Mutational analysis of an antibody Fv designed against CspD

The target is the bacterial cold shock-like protein CspD, a member of a family that binds single-stranded nucleic acids. The site spans an aromatic patch on its β-sheet, a short helix and the neighbouring loops.

Target sequence: MQTGKVKWFNNAKGFGFIIADEGPDEDLFAHYSAIQTDGYKSLKAGQLVKFETTPGPKGVHAVNIVPL

Starting Fv: VH: EVQLVESGGGLVQPGGSLRLSCAASGYTFSRYYMHWVRQAPGKGLEWVGMISPGDGKTRFNPNFKDRFTISADTSKNTAYLQMNSLRAEDTAVYYCATVILIAPLETYWGQGTLVTVSS VL: DIQMTQSPSSLSASVGDRVTITCKSSQSLDVSDDELSILAWYQQKPGKAPKLLIYWGSYLQSGVPSRFSGSGSGTDFTLTISSLQPEDFATYYCQQDWDRRWTFGQGTKVEIK

Modelled complex:
């Protein structure tokens, strides 16, 4: 797992972006279904996270997101 | 292995009530949303709603919010669909489904339970 | 509420044909800065639960044959089967999750001649 912080997250729609602490300076797509919390899946801007990345046709996205 | 098993379907008269159950196993039940989806005979899929079992929050298709409620019991790893004021148009197979997002993404559906609303 | 309209409602095709199915949403399903769209495609065979094929517009689900692909953005989306196989006889549904609610299209039945 790598670390980063939430750039923004729209709670009503359930998606946003993460910026990794290290690596390419690109935004990583984060969908609510990837959030590993009990209860309503949501993130806050600036929140620290652990996560993994998966490549895809539209770029790299975050999976297995664990709020810190 | 992840399993979802619906139960509680059957024959009910118009105006009646029925509670469906979705028993979940093989994953952390409280962590993933549970959805209810129905399919009338020969028709398409229709989302009923979902629950976040960890805090009980729900979202509904507006067509159902007046007559149906969704609940969960985390001690039993079971989600429920309570259906009231049933109509013939509610005749359908009812599925529960969950999305478990670990790499890779996995989706799981039960086999469905049939509800028949008829005199 | 977001509405999803599929076309055609049914089609017949031969093994080996290229098949396309379209889905139109009543509003954009795009994520703001990237080309991602919160749109999935499901396959359903008679008597079975639906099976996920494509998620987020163009991401192929694990174990799904590469002859399946998803494309499109905004309000217009396409599922393509590049070379139809006998096991592809099924009904196909698009589905949105852009607003934490699921909306399915009406379905497209694909029949093999």
């Amino acid at each position: 797992m790598q670390t980063g912080k939430v750039k923004w997250f729209n709670n009503a729609k359930g998606f946003g972006f993460i910026i990794a602490d290290e690596g390419p300076d690109e935004d990583l797509f984060a969908h609510y279904s990837a959030i590993q919390t009990d209860g309503y899946k949501s993130l806050k801007a600036g929140q620290l996270v652990k996560f993994e990345t998966t490549p895809g046709p539209k770029g790299v996205h975050a999976v297995n997101i664990v709020p810190l | 292995e992840v399993q979802l098993v619906e139960s509680g379907g059957g024959l009910v008269q118009p105006g009646g009530s029925l509670r469906l159950s979705c028993a979940a196993s093989g994953y952390t039940f409280s962590r993933y949303y549970m959805h209810w989806v129905r399919q009338a005979p020969g028709k398409g899929l229709e989302w009923v709603g979902m629950i976040s079992p960890g805090d009980g929050k729900t979202r509904f298709n507006p067509n159902f919010k007046d007559r149906f409620t969704i609940s969960a019991d985390t001690s039993k790893n079971t989600a429920y669909l309570q259906m009231n004021s049933l109509r013939a148009e509610d005749t359908a197979v009812y599925y529960c489904a969950t999305v478990i997002l670990i790499a890779p993404l996995e989706t799981y559906w039960g086999q469905g339970t049939l509800v028949t609303v008829s005199s | 509420d977001i509405q999803m309209t599929q076309s055609p409602s049914s089609l017949s095709a031969s093994v080996g044909d290229r098949v396309t199915i379209t889905c139109k949403s009543s509003q954009s399903l795009d994520v703001s800065d990237d080309e991602l769209s919160i749109l999935a495609w499901y396959q359903q065979k008679p008597g079975k639960a639906p099976k996920l094929l494509i998620y987020w517009g163009s991401y192929l689900q694990s174990g799904v044959p590469s002859r399946f692909s998803g494309s499109g953005s905004g309000t217009d989306f396409t599922l393509t089967i590049s070379s139809l196989q006998p096991e592809d006889f099924a009904t196909y549904y698009c589905q949105q999750d852009w607003d934490r609610r699921w909306t399915f299209g009406q379905g497209t039945k694909v029949e093999i001649k």

All structures and changes in binding described here are computed from predicted interfaces, not measured. Antibody residues are marked HC (heavy chain) or LC (light chain) and numbered sequentially along each chain; unmarked residues belong to CspD. In the starting model, the LC covers F15, F17, F29 and the loop around P57, while the HC meets the helix and the loop from Q36 to K41. Each design is made from, and compared with, the best design so far.

Design 1. LC V31E + LC W102A alters a CDR-L1 valine that lies against F15, F17 and F29, and a CDR-L3 tryptophan that grazes Y32. The predicted effect is strongly negative. No reliable complex is obtained. Burying a carboxylate among phenylalanines is probably costly, although removing the tryptophan could also unsettle CDR-L3.

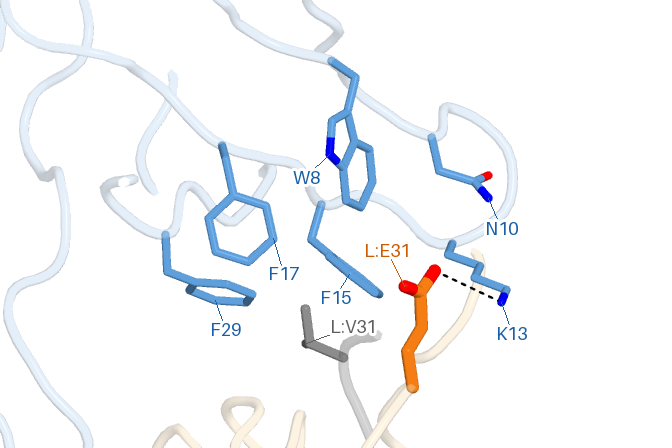
LC V31E near target F15, F17 and F29, with the old side chain in gray, the new one in orange and target residues in blue. The close-ups each come from a single predicted structure, whose polar contacts are dashed; the text goes by what most predictions agree on, which may be fewer bonds.

Design 2. LC W56N + LC Y59W changes two CDR-L2 aromatics. The tryptophan contacts F29, H31 and H61, and the tyrosine lines G56 to K58 and H61 while hydrogen bonding to the G59 backbone. The pair has a negative predicted effect. LC N56 reaches only H61, with a hydrogen bond, and LC W59 extends to T54 and P55 but lacks the backbone bond. Reduced cover of F29 and H31 may outweigh the new contacts.

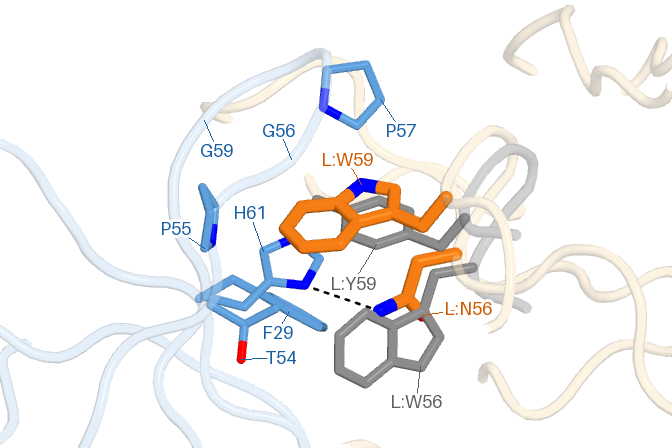
LC W56N + LC Y59W beside target F29, T54, P57, G59 and H61.

Design 3. LC V31I + LC E35D enlarges the valine on the three phenylalanines and shortens a CDR-L1 glutamate at the edge of K58. The predicted effect is negative. The Fv cannot be placed with confidence, so crowding by the extra methyl group is only a possible cause.

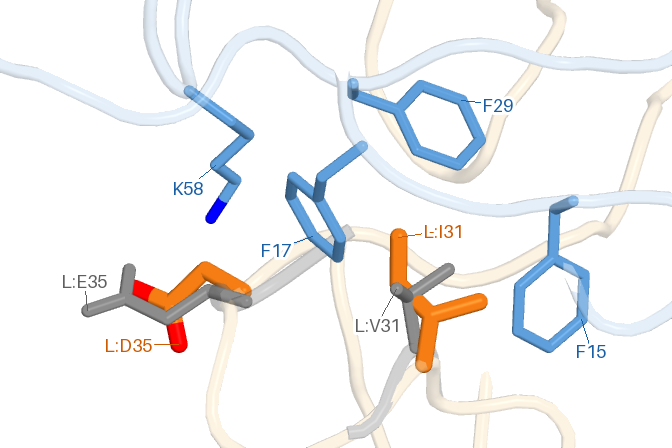
LC V31I + LC E35D with target F15, F17, F29 and K58.

Design 4. HC R31N + LC R100F replaces two arginines. The first, in CDR-H1, rests on Q36, forms a salt bridge with D38 and bonds to K41 through its backbone. The second, in CDR-L3, contacts K13, G14 and Y32 and hydrogen bonds to Y40 and the N11 and K41 backbones. Here the predicted effect is strongly negative, and the binding mode is uncertain. A phenyl ring cannot supply those hydrogen bonds, which plausibly compounds the loss of the salt bridge.

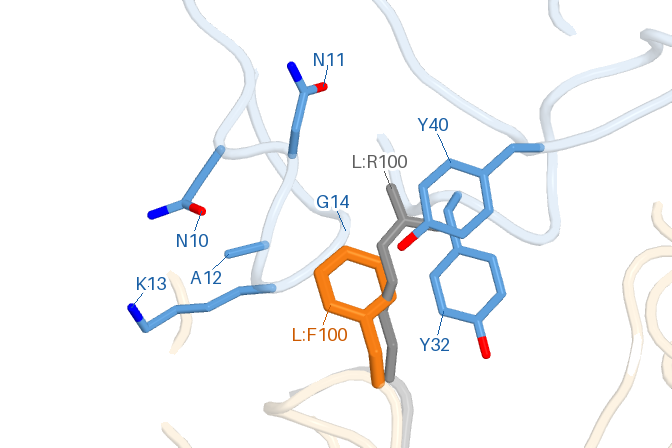
LC R100F, superposed on the earlier design's pose, near target N11, K13, Y32 and Y40.

Design 5. HC R31N + LC S58D changes the arginine paired with D38 and a CDR-L2 serine that touches P57. The predicted effect is negative. No dependable structure shows why, but both mutations make the Fv more negatively charged, and the first removes a partner for D38.

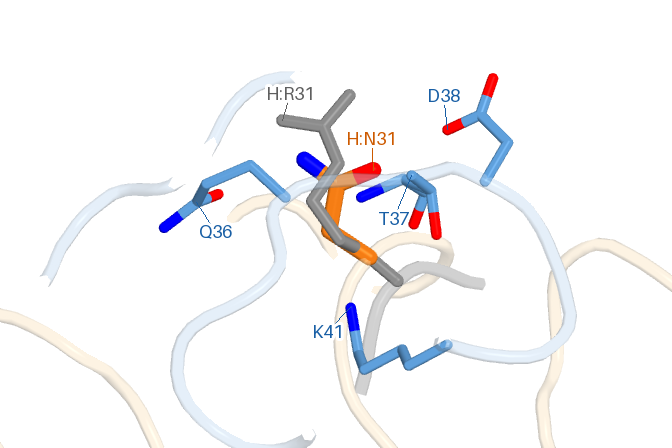
HC R31N with target Q36, T37, D38 and K41.

Design 6. HC R31N + HC D55S combines the same arginine mutation with one in CDR-H2, where the aspartate contacts G39 and bonds to the Y40 backbone. A negative predicted effect results. Both new residues hydrogen bond to the D38 backbone, but the salt bridge and the bond from HC S30 to D38 disappear. Backbone bonds seem not to compensate for the lost charge pair.

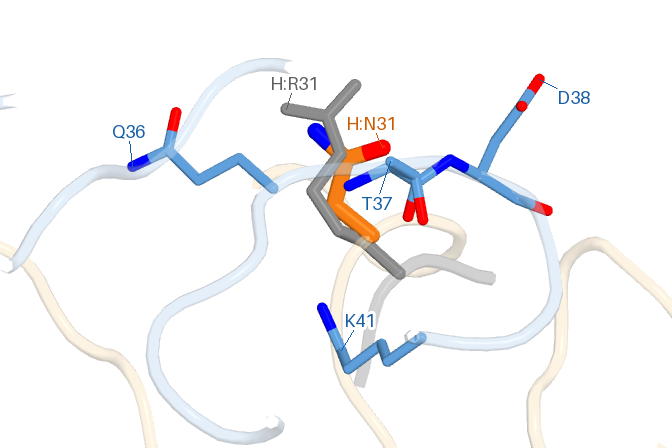
HC R31N beside target loop residues Q36, T37, D38 and K41.

Design 7. HC M34I + HC A103K alters a CDR-H1 methionine with no persistent target contact and a CDR-H3 alanine just within reach of E52, T54 and V63. The predicted effect is positive, and both mutations are carried forward. HC K103 forms a salt bridge with E52, while HC I34 stays out of the interface. The lysine's reach and charge offer the likeliest explanation, though an internal contribution from the isoleucine is possible.

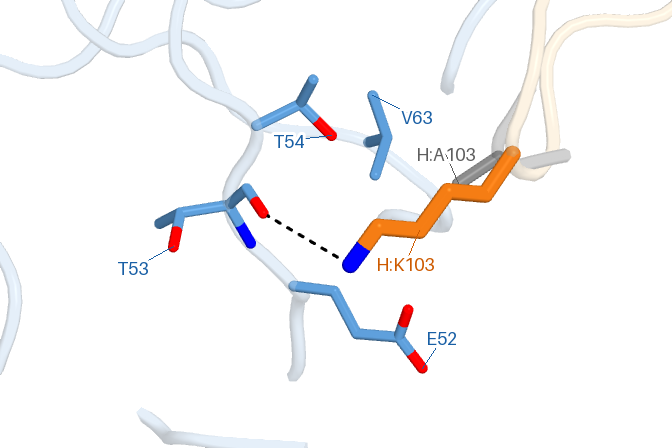
HC A103K with target E52, T53, T54 and V63.

Design 8. HC Y33W + LC L36P replaces a CDR-H1 tyrosine that sits among Y32, Y40 and K41, bonded to the K41 backbone, and a CDR-L1 leucine touching F29 and K58. Their predicted effect is negative. HC W33 contacts Y32 and T37 without that bond, neighbouring hydrogen bonds rearrange, and LC P36 retains only F29. The indole may fit this loop poorly, and proline may distort CDR-L1.

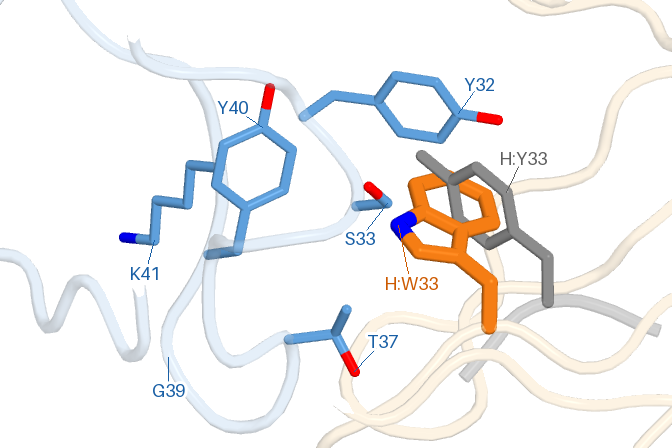
HC Y33W among target Y32, T37, Y40 and K41.

Design 9. HC R31N + HC K103Y exchanges the residues that form salt bridges with D38 and E52. The predicted effect is strongly negative. No trustworthy pose emerges, perhaps because both acidic target residues lose their partners at once.

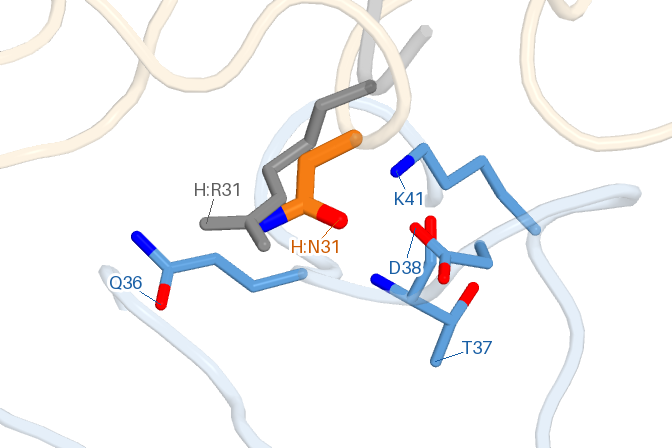
HC R31N near target Q36, D38 and K41.

Design 10. HC R31L + HC D55G changes the arginine at Q36 and D38 and the aspartate at G39 and Y40. This gives a strongly negative predicted effect, with no reliable complex. Leucine offers this polar loop no side-chain hydrogen bonds, and glycine may loosen CDR-H2.

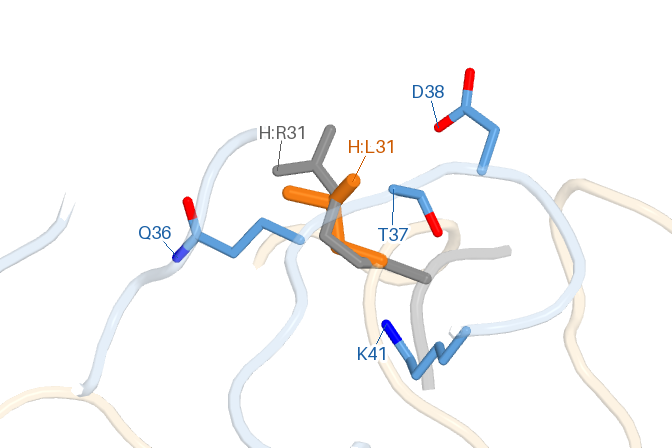
HC R31L with target Q36, T37, D38 and K41.

Design 11. LC I38L + LC S58Y alters a CDR-L1 isoleucine against F15 and the serine now only brushing P57 and K58. The predicted effect is negative. LC L38 adds H31 and LC Y58 settles against P57 and K58, while LC Y59 loses K58 and LC R100 loses K13. These mixed changes do not clearly explain the result.

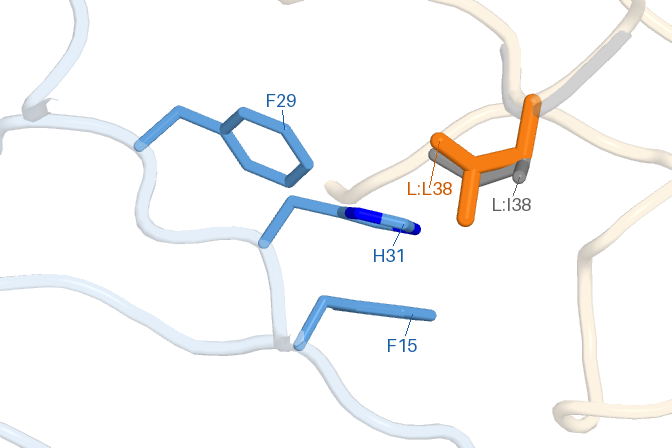
LC I38L beside target F15, F29 and H31.

Design 12. LC Q61A + LC W98Y changes a CDR-L2 glutamine with no lasting target contact and a CDR-L3 tryptophan lying on K13 and F15. The predicted effect is positive, so both mutations are kept. LC Y98 preserves both contacts and adds a hydrogen bond to K13, whereas LC A61 remains off the interface. Tyrosine may suit this boundary between aromatic and charged surface, but its contribution is not isolated.

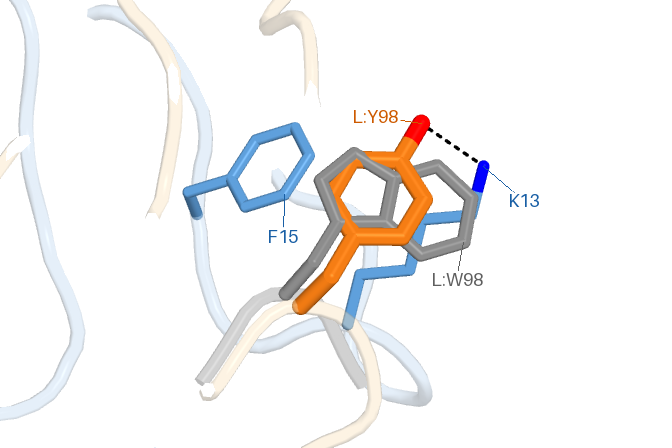
LC W98Y with target K13 and F15.

Design 13. LC I38R + LC Y59F replaces the isoleucine on F15 and the tyrosine along G56, P57, K58 and H61. Together they have a strongly negative predicted effect. The pose is unresolved. A bulky charge beside F15 is a likely cause, although the missing hydroxyl may also matter.

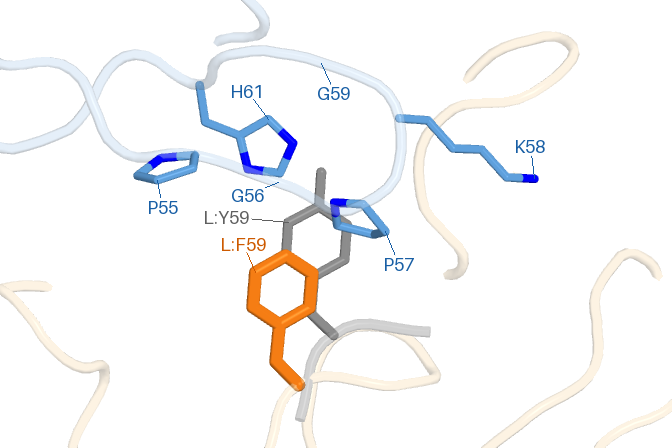
LC Y59F along target P55 to G59 and H61.

Design 14. LC S32E + LC E35D changes a CDR-L1 serine that skims F17 and the glutamate now in a salt bridge with K58. The predicted effect is roughly neutral, and neither mutation is retained. LC E32 lies against W8 and F17, while LC D35 touches K58 without the bridge. The bridge from HC K103 to E52, absent from the model of design 12, returns. Gains and losses may cancel.

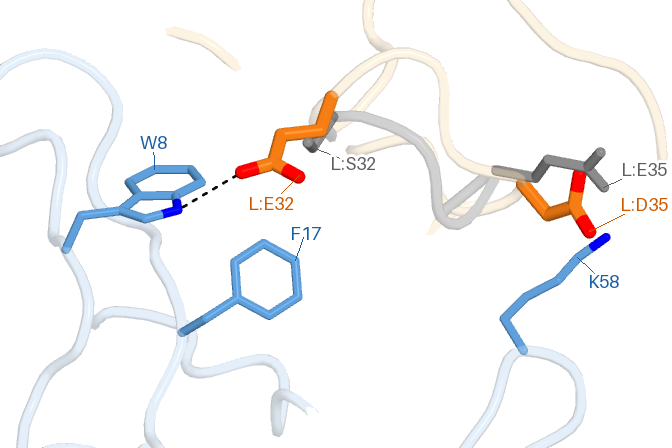
LC S32E + LC E35D near target W8, F17 and K58.

Design 15. LC S32E + LC R101P alters the serine near F17 and a CDR-L3 arginine with no consistent target contact. The predicted effect is strongly positive, and both mutations are adopted. LC E32 contacts W8 and F17 and hydrogen bonds to W8, despite the nearby negative charge of D27. HC R59 and HC L101 gain bonds to the A12 and S33 backbones, respectively, while LC R100 gives up contacts around N11 to G14. Because LC S32E brings no net gain in design 14, the benefit may depend on proline reshaping CDR-L3, on keeping LC E35, or on both.

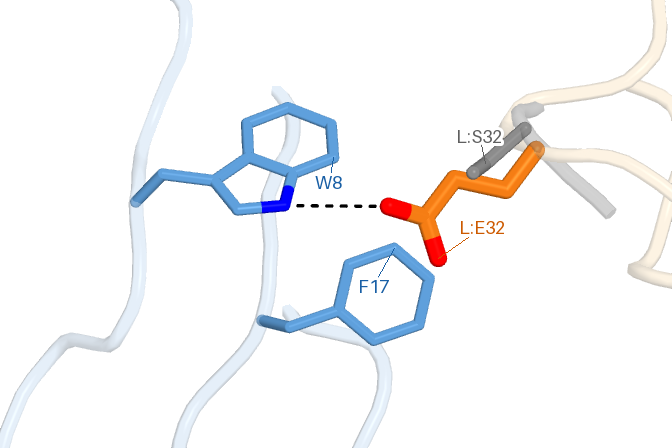
LC S32E with target W8 and F17.

Design 16. HC R31L + LC D97Y replaces the arginine, now hydrogen bonded to Q36, and a CDR-L3 aspartate bonded to Y32. The predicted effect is strongly negative. No credible complex is found, possibly because two polar interactions are removed and the new ring crowds Y32.

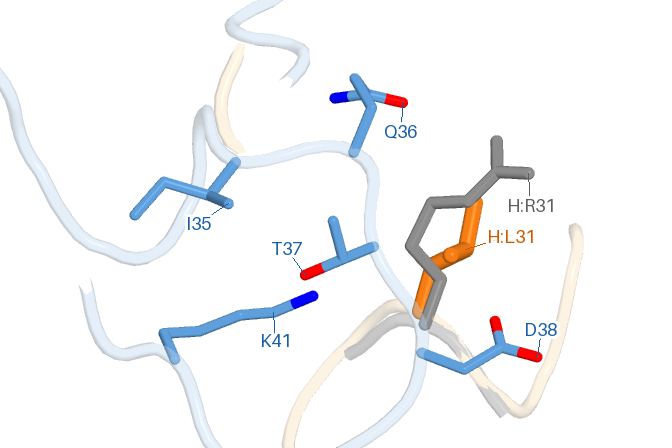
HC R31L, superposed on the earlier design's pose, near target I35, Q36, D38 and K41.

The best design overall is design 15, carrying HC M34I + HC A103K + LC S32E + LC Q61A + LC W98Y + LC R101P. Relative to the starting Fv, the predicted effect is strongly positive.

Final Fv: VH: EVQLVESGGGLVQPGGSLRLSCAASGYTFSRYYIHWVRQAPGKGLEWVGMISPGDGKTRFNPNFKDRFTISADTSKNTAYLQMNSLRAEDTAVYYCATVILIKPLETYWGQGTLVTVSS VL: DIQMTQSPSSLSASVGDRVTITCKSSQSLDVEDDELSILAWYQQKPGKAPKLLIYWGSYLASGVPSRFSGSGSGTDFTLTISSLQPEDFATYYCQQDYDRPWTFGQGTKVEIK

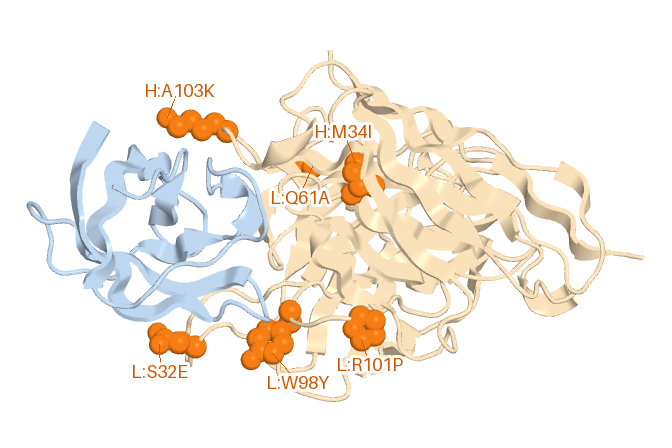
The final complex, with CspD in pale blue, the Fv in pale orange and side chains that differ from the start as orange spheres.

Against CspD, the predictions favor a hydrophobic centre with polar edges, although mutations made in pairs leave each individual preference an inference. F15, F17 and F29 are best covered by aliphatic LC V31, LC L36 and LC I38 and aromatic LC W56. At the rim, the favored side chains can both pack and hydrogen bond: LC E32 at W8, LC Y98 at K13 and LC Y59 on the P57 loop. Proline at LC 101 accompanies the largest gain without making a steady contact itself.

Around Y32 and the Q36 to K41 loop, the predictions favor keeping the polar network of HC R31, HC Y33, HC D55, LC D97 and LC R100. They also favor lysine at HC 103 near E52, though in the final model it rests on V63 without a salt bridge. They disfavor charges at LC 31 or LC 38, replacement of HC R31 by asparagine or leucine, and larger rings at HC 33 or LC 59. Even designs with conservative aliphatic swaps over the phenylalanines fare worse, suggesting that shape matters there as well as hydrophobicity.